# Substitutions in a minibinder against a putative nucleotidyltransferase

Our target is a putative nucleotidyltransferase from *Sulfurisoma sediminicola*.

Target sequence: MQARPAAPMLPVTDQRSIASLLRPLLRQASAELILFGSGAGGDARLASDVDIAVRAAQPLPPDLLAAARQSLEDSNVPFNVDLLDYATLSDELKQAIDREGIAWPV

Starting binder sequence: SPQELQRAQNDLHREILQLFGREAEREGLVGRVAQATYEAFHDESMAVLDSPEGRDLAAARARMSEIKDRYIAALRAQ

Here is the predicted structure of the unmutated complex.
């Protein structure tokens, strides 16, 4: 089965909205955001879920991550956003993110 | 309530984006979808919801569907 043609990346408008909504998380945890999976382009389907890894020096406080998820759910961003704590991910997924992920803000 | 309307509007926007994606895939048009075109469709659809028309979900859906159909037709013509 041949790979699908490349799809466009997550719209810039939504990238900016998500970054703005997550700024408290970035500041409090000194974290970076890494877009990966279908939202980063490549062979992804249009309008797929948006996968974002949050990478910080320490595991994220659960309340901070929960608040960030709620902010996204309450927003007008029209994509389902999966917000993941990078520190808790499998080595395989970390390697994929490190290889193919797009860090925010650029 | 205002929160319920916002949620319904966002669900509608998500549905319209998903319909666009599925239709483009079904017709083999995904390779023709430039980044700027996808962003224009997304933003034009969102603008319907930000206008007074967006408070009437049936009207907003009809308008956003017309926009979607126009973008699909343009992809076919390439």
């Amino acid at each position: 089965m041949q790979a699908r043609p490349a799809a466009p990346m997550l719209p810039v408008t939504d990238q900016r909205s998500i970054a703005s909504l997550l700024r408290p998380l970035l500041r409090q945890a000194s974290a970076e955001l890494i877009l990966f999976g279908s939202g980063a382009g490549g062979d992804a389907r249009l309008a797929s879920d948006v996968d974002i890894a949050v990478r910080a020096a320490q595991p994220l406080p659960p309340d901070l991550l929960a608040a960030a998820r709620q902010s996204l759910e309450d927003s007008n961003v029209p994509f389902n956003v999966d917000l993941l704590d990078y520190a808790t991910l499998s080595d395989e997924l970390k390697q994929a993110i490190d290889r193919e992920g797009i860090a925010w803000p650029v | 309530s205002p929160q319920e309307l916002q949620r319904a509007q966002n669900d509608l926007h998500r549905e319209i984006l998903q319909l666009f994606g599925r239709e483009a895939e079904r017709e083999g048009l995904v390779g023709r979808v430039a980044q700027a075109t996808y962003e224009a469709f997304h933003d034009e659809s969102m603008a319907v919801l930000d206008s007074p028309e967006g408070r009437d979900l049936a009207a907003a859906r009809a308008r956003m569907s017309e926009i979607k159909d126009r973008y699909i037709a343009a992809l076919r013509a390439q």

Every structure and binding outcome we discuss is computed rather than measured.

## D43E

We begin on the binder's second helix, where Asp43 grazes target Thr13. It is through D43E that we modify the binder, and its predicted affinity falls sharply. The starting design remains the current lead.

Glutamate still only grazes Thr13, while binder His42 loses that contact and binder Asn10 switches backbone partners from target Val77 to Ser75. The longer side chain may nudge the whole binder.

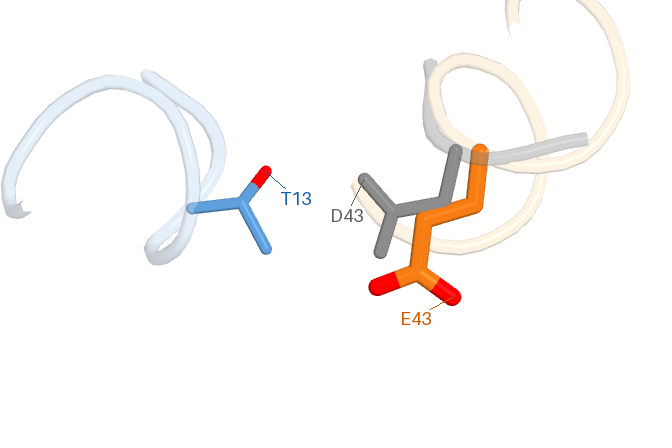
D43E beside target Thr13, with the old side chain gray, the new one orange and the target blue. Here and below, any dashes link polar atoms that lie close in one sampled model; the discussion ignores those that don't recur across predictions.

## E25D

Glu25, on the binder's first helix, rests against target Arg45. In predicted binding, E25D leaves the binder on par with the current lead, so we keep glutamate.

The shorter aspartate holds no lasting contact. New ones elsewhere, including binder Val33 against target Leu46, may offset the losses.

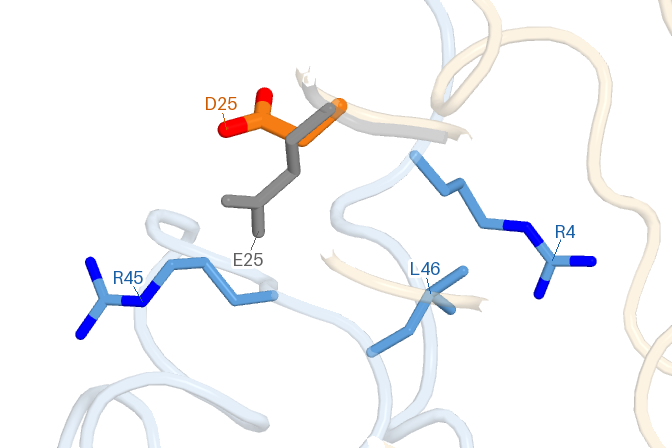
E25D with target Arg4, Arg45 and Leu46.

## R14F+V30T

Binder Arg14 lies against target Pro78 and hydrogen-bonds to Asn80, while Val30, in the binder's loop, touches target Ala7. If we make R14F+V30T, binding is likely to be far poorer.

No reliable complex emerges. Phenylalanine cannot replace arginine's hydrogen bond, but we cannot separate the two substitutions.

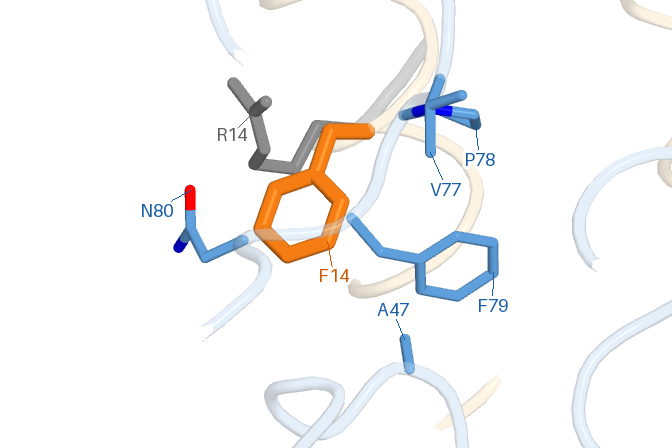
R14F overlaid on the earlier pose, near target Pro78, Phe79 and Asn80.

## E25D+Q35R

Binder Glu25 meets target Arg45, and binder Gln35, on the second helix, contacts target Pro8 and Met9, hydrogen-bonding to the latter's backbone. With E25D+Q35R introduced, modelled affinity falls steeply.

The binder's placement becomes uncertain. Since E25D alone is tolerated, we suspect the arginine, perhaps too long to fit against this backbone.

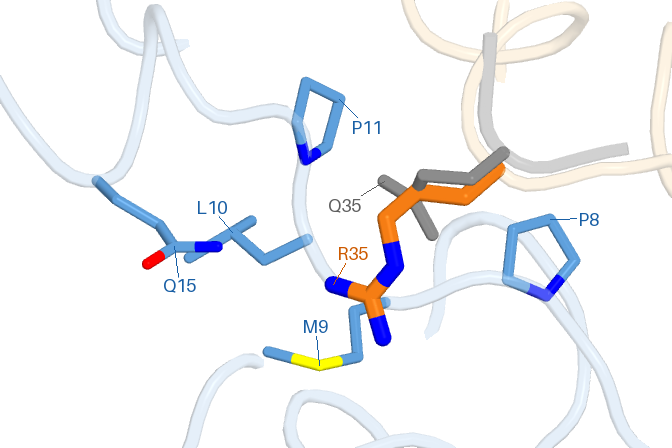
Q35R overlaid on the earlier pose, near target Pro8, Met9 and Leu10.

## E25D+E39V

We again shorten binder Glu25, beside target Arg45, and also replace binder Glu39, which touches target Pro11 and hydrogen-bonds to the Val12 backbone. Under E25D+E39V, interaction is predicted to be strongly disfavoured.

We have no dependable contacts to inspect. Valine is the likelier cause, since its side chain cannot accept a hydrogen bond.

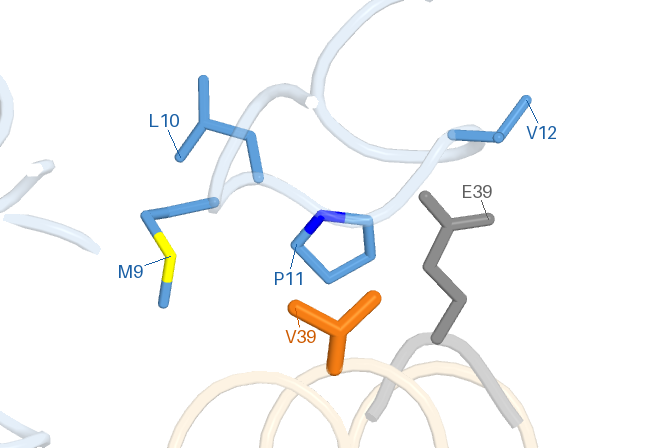
E39V with target Met9 through Val12.

## Q35V

Now we change only binder Gln35, the partner of target Pro8 and Met9. Grafting Q35V onto the current lead greatly loosens its predicted grip.

The binder finds no convincing position. Taken with the arginine variant, this suggests that both glutamine's length and its amide matter.

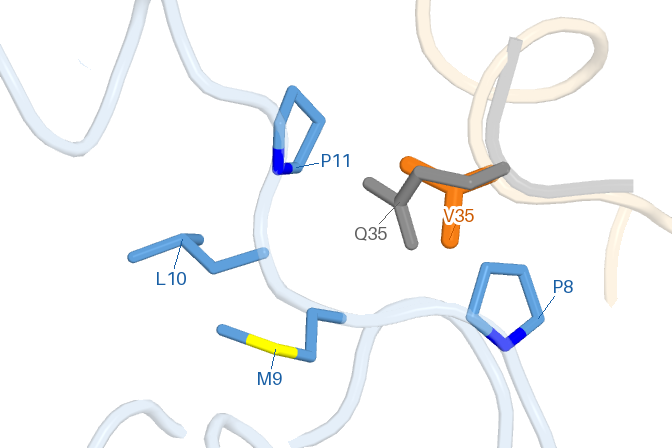
Q35V overlaid on the earlier pose, near target Pro8 through Pro11.

## V30H+V33L

In the binder's loop, Val30 touches target Ala7 and Val33 touches target Pro8. We modify both through V30H+V33L, and computed affinity falls.

Histidine only brushes target Ala7 and Leu46, while leucine contacts Pro8 and Leu46. Binder Glu25 leaves target Arg45, and binder Tyr38 loses its hydrogen bond to target Ala47. The added bulk may displace these neighbours.

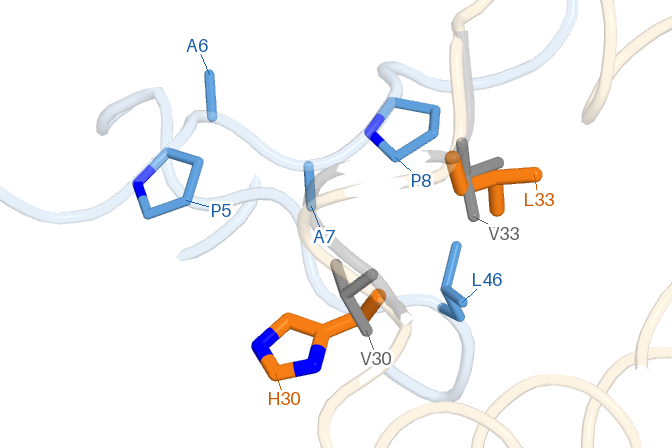
V30H+V33L with target Ala7, Pro8 and Leu46.

## R7F

Early in the first helix, binder Arg7 hydrogen-bonds to the backbone of target Glu73. In terms of binding, R7F is expected to make the binder far inferior to the current lead.

No trustworthy arrangement appears, plausibly because a phenyl ring offers a backbone carbonyl no hydrogen bond donor.

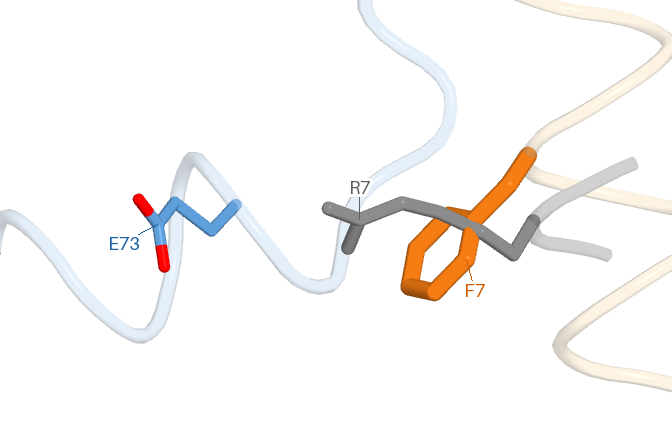
R7F with target Glu73.

## R14I+Y38M

Binder Arg14 engages target Pro78 and Asn80. Binder Tyr38 sits among target Pro8, Pro11 and Leu46 and hydrogen-bonds to the Ala47 backbone. If we make R14I+Y38M, predicted binding is much poorer.

The complex is unresolved. We remove both a hydrogen bond donor on the first helix and an aromatic ring on the second, and either could matter.

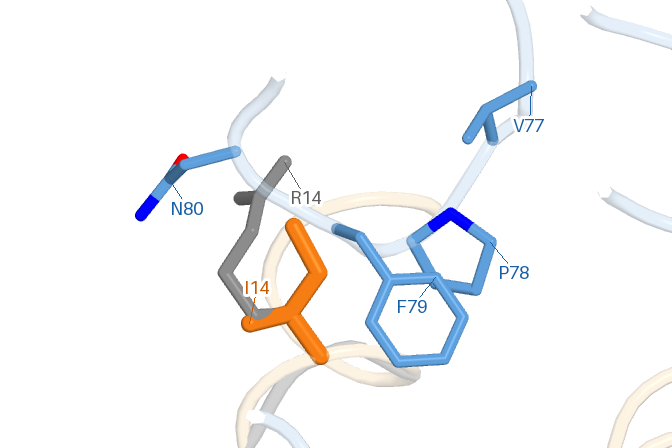
R14I overlaid on the earlier pose, near target Val77 through Asn80.

## Y38F+E39D

Still working from the starting design, we take binder Tyr38 and Glu39, which hydrogen-bond to the target backbone at Ala47 and Val12, respectively. With Y38F+E39D introduced, predicted affinity rises, and this variant becomes the current lead.

Phenylalanine gives up the hydrogen bond and nestles among target Met9, Pro11, Leu46 and Phe79. Aspartate keeps the Val12 bond, and binder Arg14 and Gln35 gain backbone bonds to target Pro78 and Leu10. The smaller pair may seat the binder better, though neither substitution can claim the credit alone.

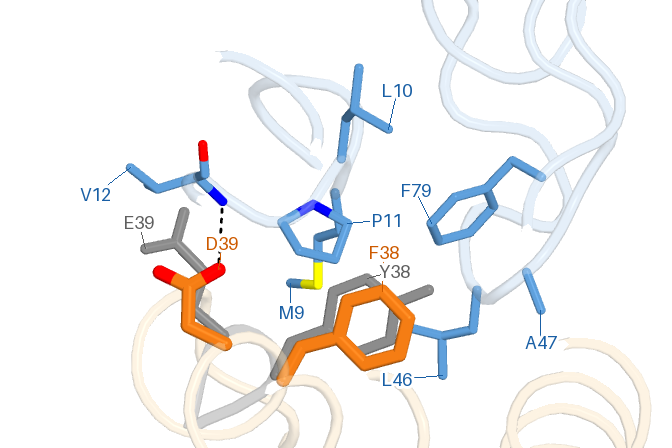
Y38F+E39D with target Met9, Pro11, Val12, Leu46 and Phe79.

## Q6A

In this lead, binder Gln6 hydrogen-bonds from the first helix to the backbone of target Asp74. Under Q6A, the modelled interaction is essentially unaffected, and we keep glutamine.

Alanine makes no persistent contact, but binder Val33 and Gln35 pick up target Pro8. The lost bond appears dispensable.

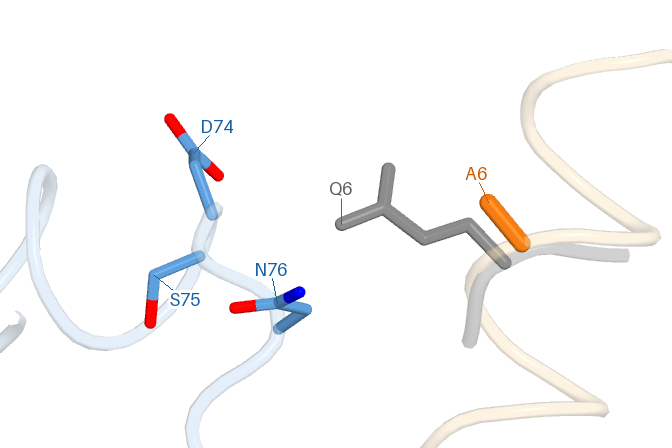
Q6A with target Asp74, Ser75 and Asn76.

## D39L

Binder Asp39 touches target Val12 and hydrogen-bonds to its backbone. Grafting D39L onto the current lead severely loosens its computed grip.

We get no credible docking. Leucine, like valine before it, cannot accept a hydrogen bond, which suggests this position needs an acceptor.

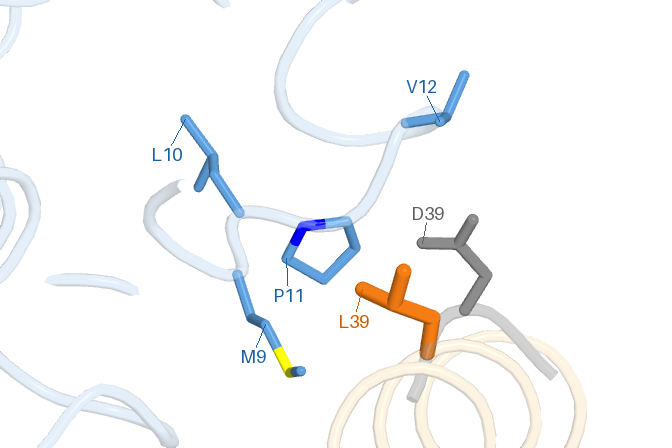
D39L overlaid on the earlier pose, near target Met9 through Val12.

## A34S

Ala34, in the binder's loop, just skims target Met9. We modify it through A34S, and predicted affinity holds steady, so alanine stays.

Serine skims Met9 too, and its hydroxyl apparently finds no partner on the target.

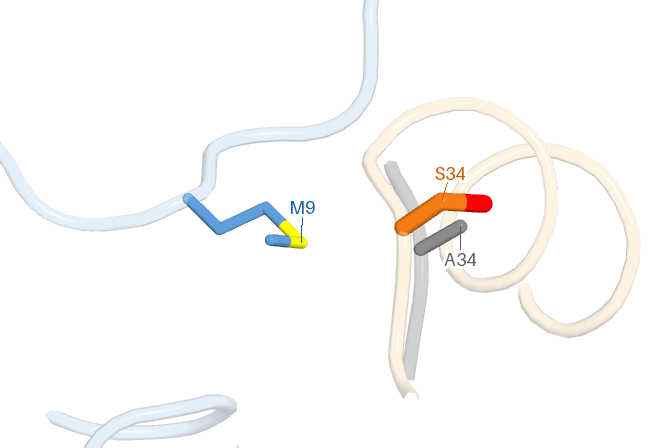
A34S with target Met9.

## F38L

We return to binder Phe38, surrounded by target Met9, Pro11, Leu46 and Phe79. For predicted binding, F38L makes the binder far inferior to the current lead.

Leucine touches target Met9, Leu10 and Pro11 but misses Leu46 and Phe79, and binder Asp43 and Met46 lose hold of target Thr13. The ring seems to bridge separate stretches of the target that leucine cannot span.

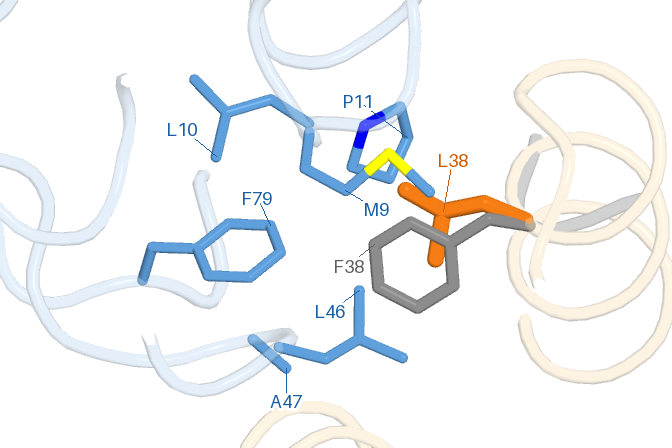
F38L with target Met9, Leu10, Pro11, Leu46 and Phe79.

## N10R

On the first helix, binder Asn10 leans on target Asn76 and hydrogen-bonds to the Val77 backbone. If we make N10R, binding is expected to be better, and we carry this variant forward as the current lead.

Arginine hydrogen-bonds to the target backbone at Glu73 and Ser75 while lying along Asn76, Val77 and Pro78. Its reach and donor-rich tip probably suit the carbonyls exposed where the target's helix ends.

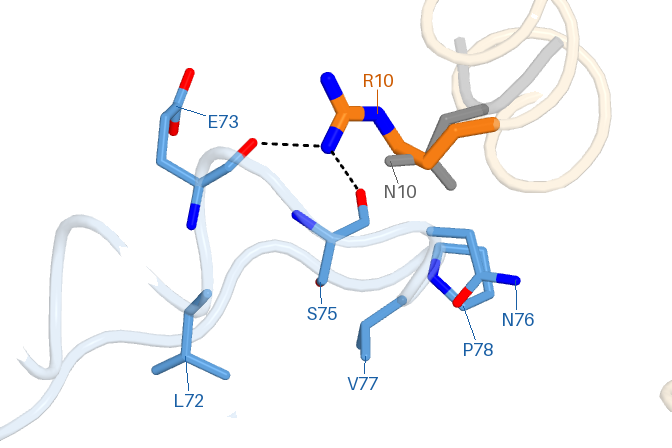
N10R with target Glu73 and Ser75 through Pro78.

## M46W

Binder Met46, on the second helix, rests on target Thr13. With M46W introduced, computed affinity holds steady, and we keep methionine.

Tryptophan contacts target Asn76 instead. Binder Gln6 gains a hydrogen bond to that residue, and binder Arg7 a salt bridge to target Asp74. The contacts do not explain why these gains bring no benefit.

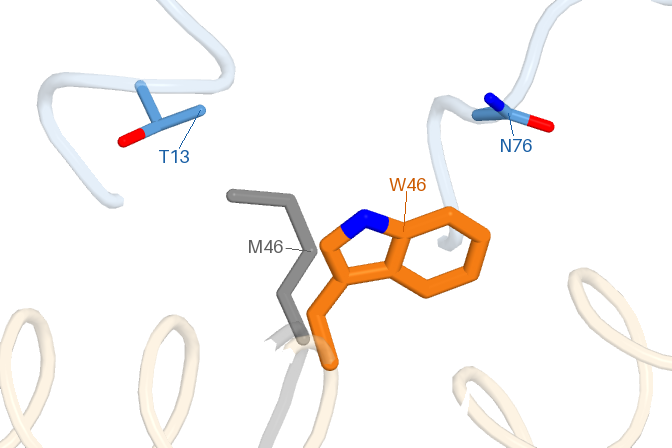
M46W with target Thr13 and Asn76.

## What this target wants from a binder

Our best design carries N10R+Y38F+E39D and is predicted to bind far better than the start, with a confidently modelled interface.

Final binder sequence: SPQELQRAQRDLHREILQLFGREAEREGLVGRVAQATFDAFHDESMAVLDSPEGRDLAAARARMSEIKDRYIAALRAQ

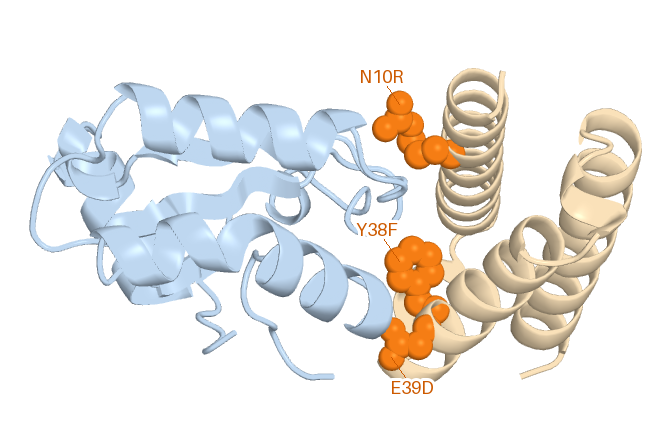
The final complex, with the target pale blue, the binder pale orange and the substituted side chains as orange spheres.

On the binder's first helix, the predictions favor arginine at position 10, donating hydrogen bonds to the target backbone, while binder His13, Arg14 and Leu17 gather around target Pro78. They also favor keeping binder Arg7 and Arg14, although we see Arg14 replaced only in paired substitutions.

On the second helix, they favor an aromatic ring at 38 for the hydrophobic patch that includes target Leu46 and Phe79, glutamine at 35, and a carboxylate at 39 for the target's Val12 backbone. Binder Phe38 with Asp39 is the best pairing tried, and aspartate is preferred to glutamate at 43.

The substitutions tried at binder positions 6, 25, 34 and 46 make little difference. The predictions argue against enlarging both loop valines together, removing the ring at 38 or, above all, putting hydrophobic side chains at 7, 35 or 39, where polar ones can reach the target's backbone.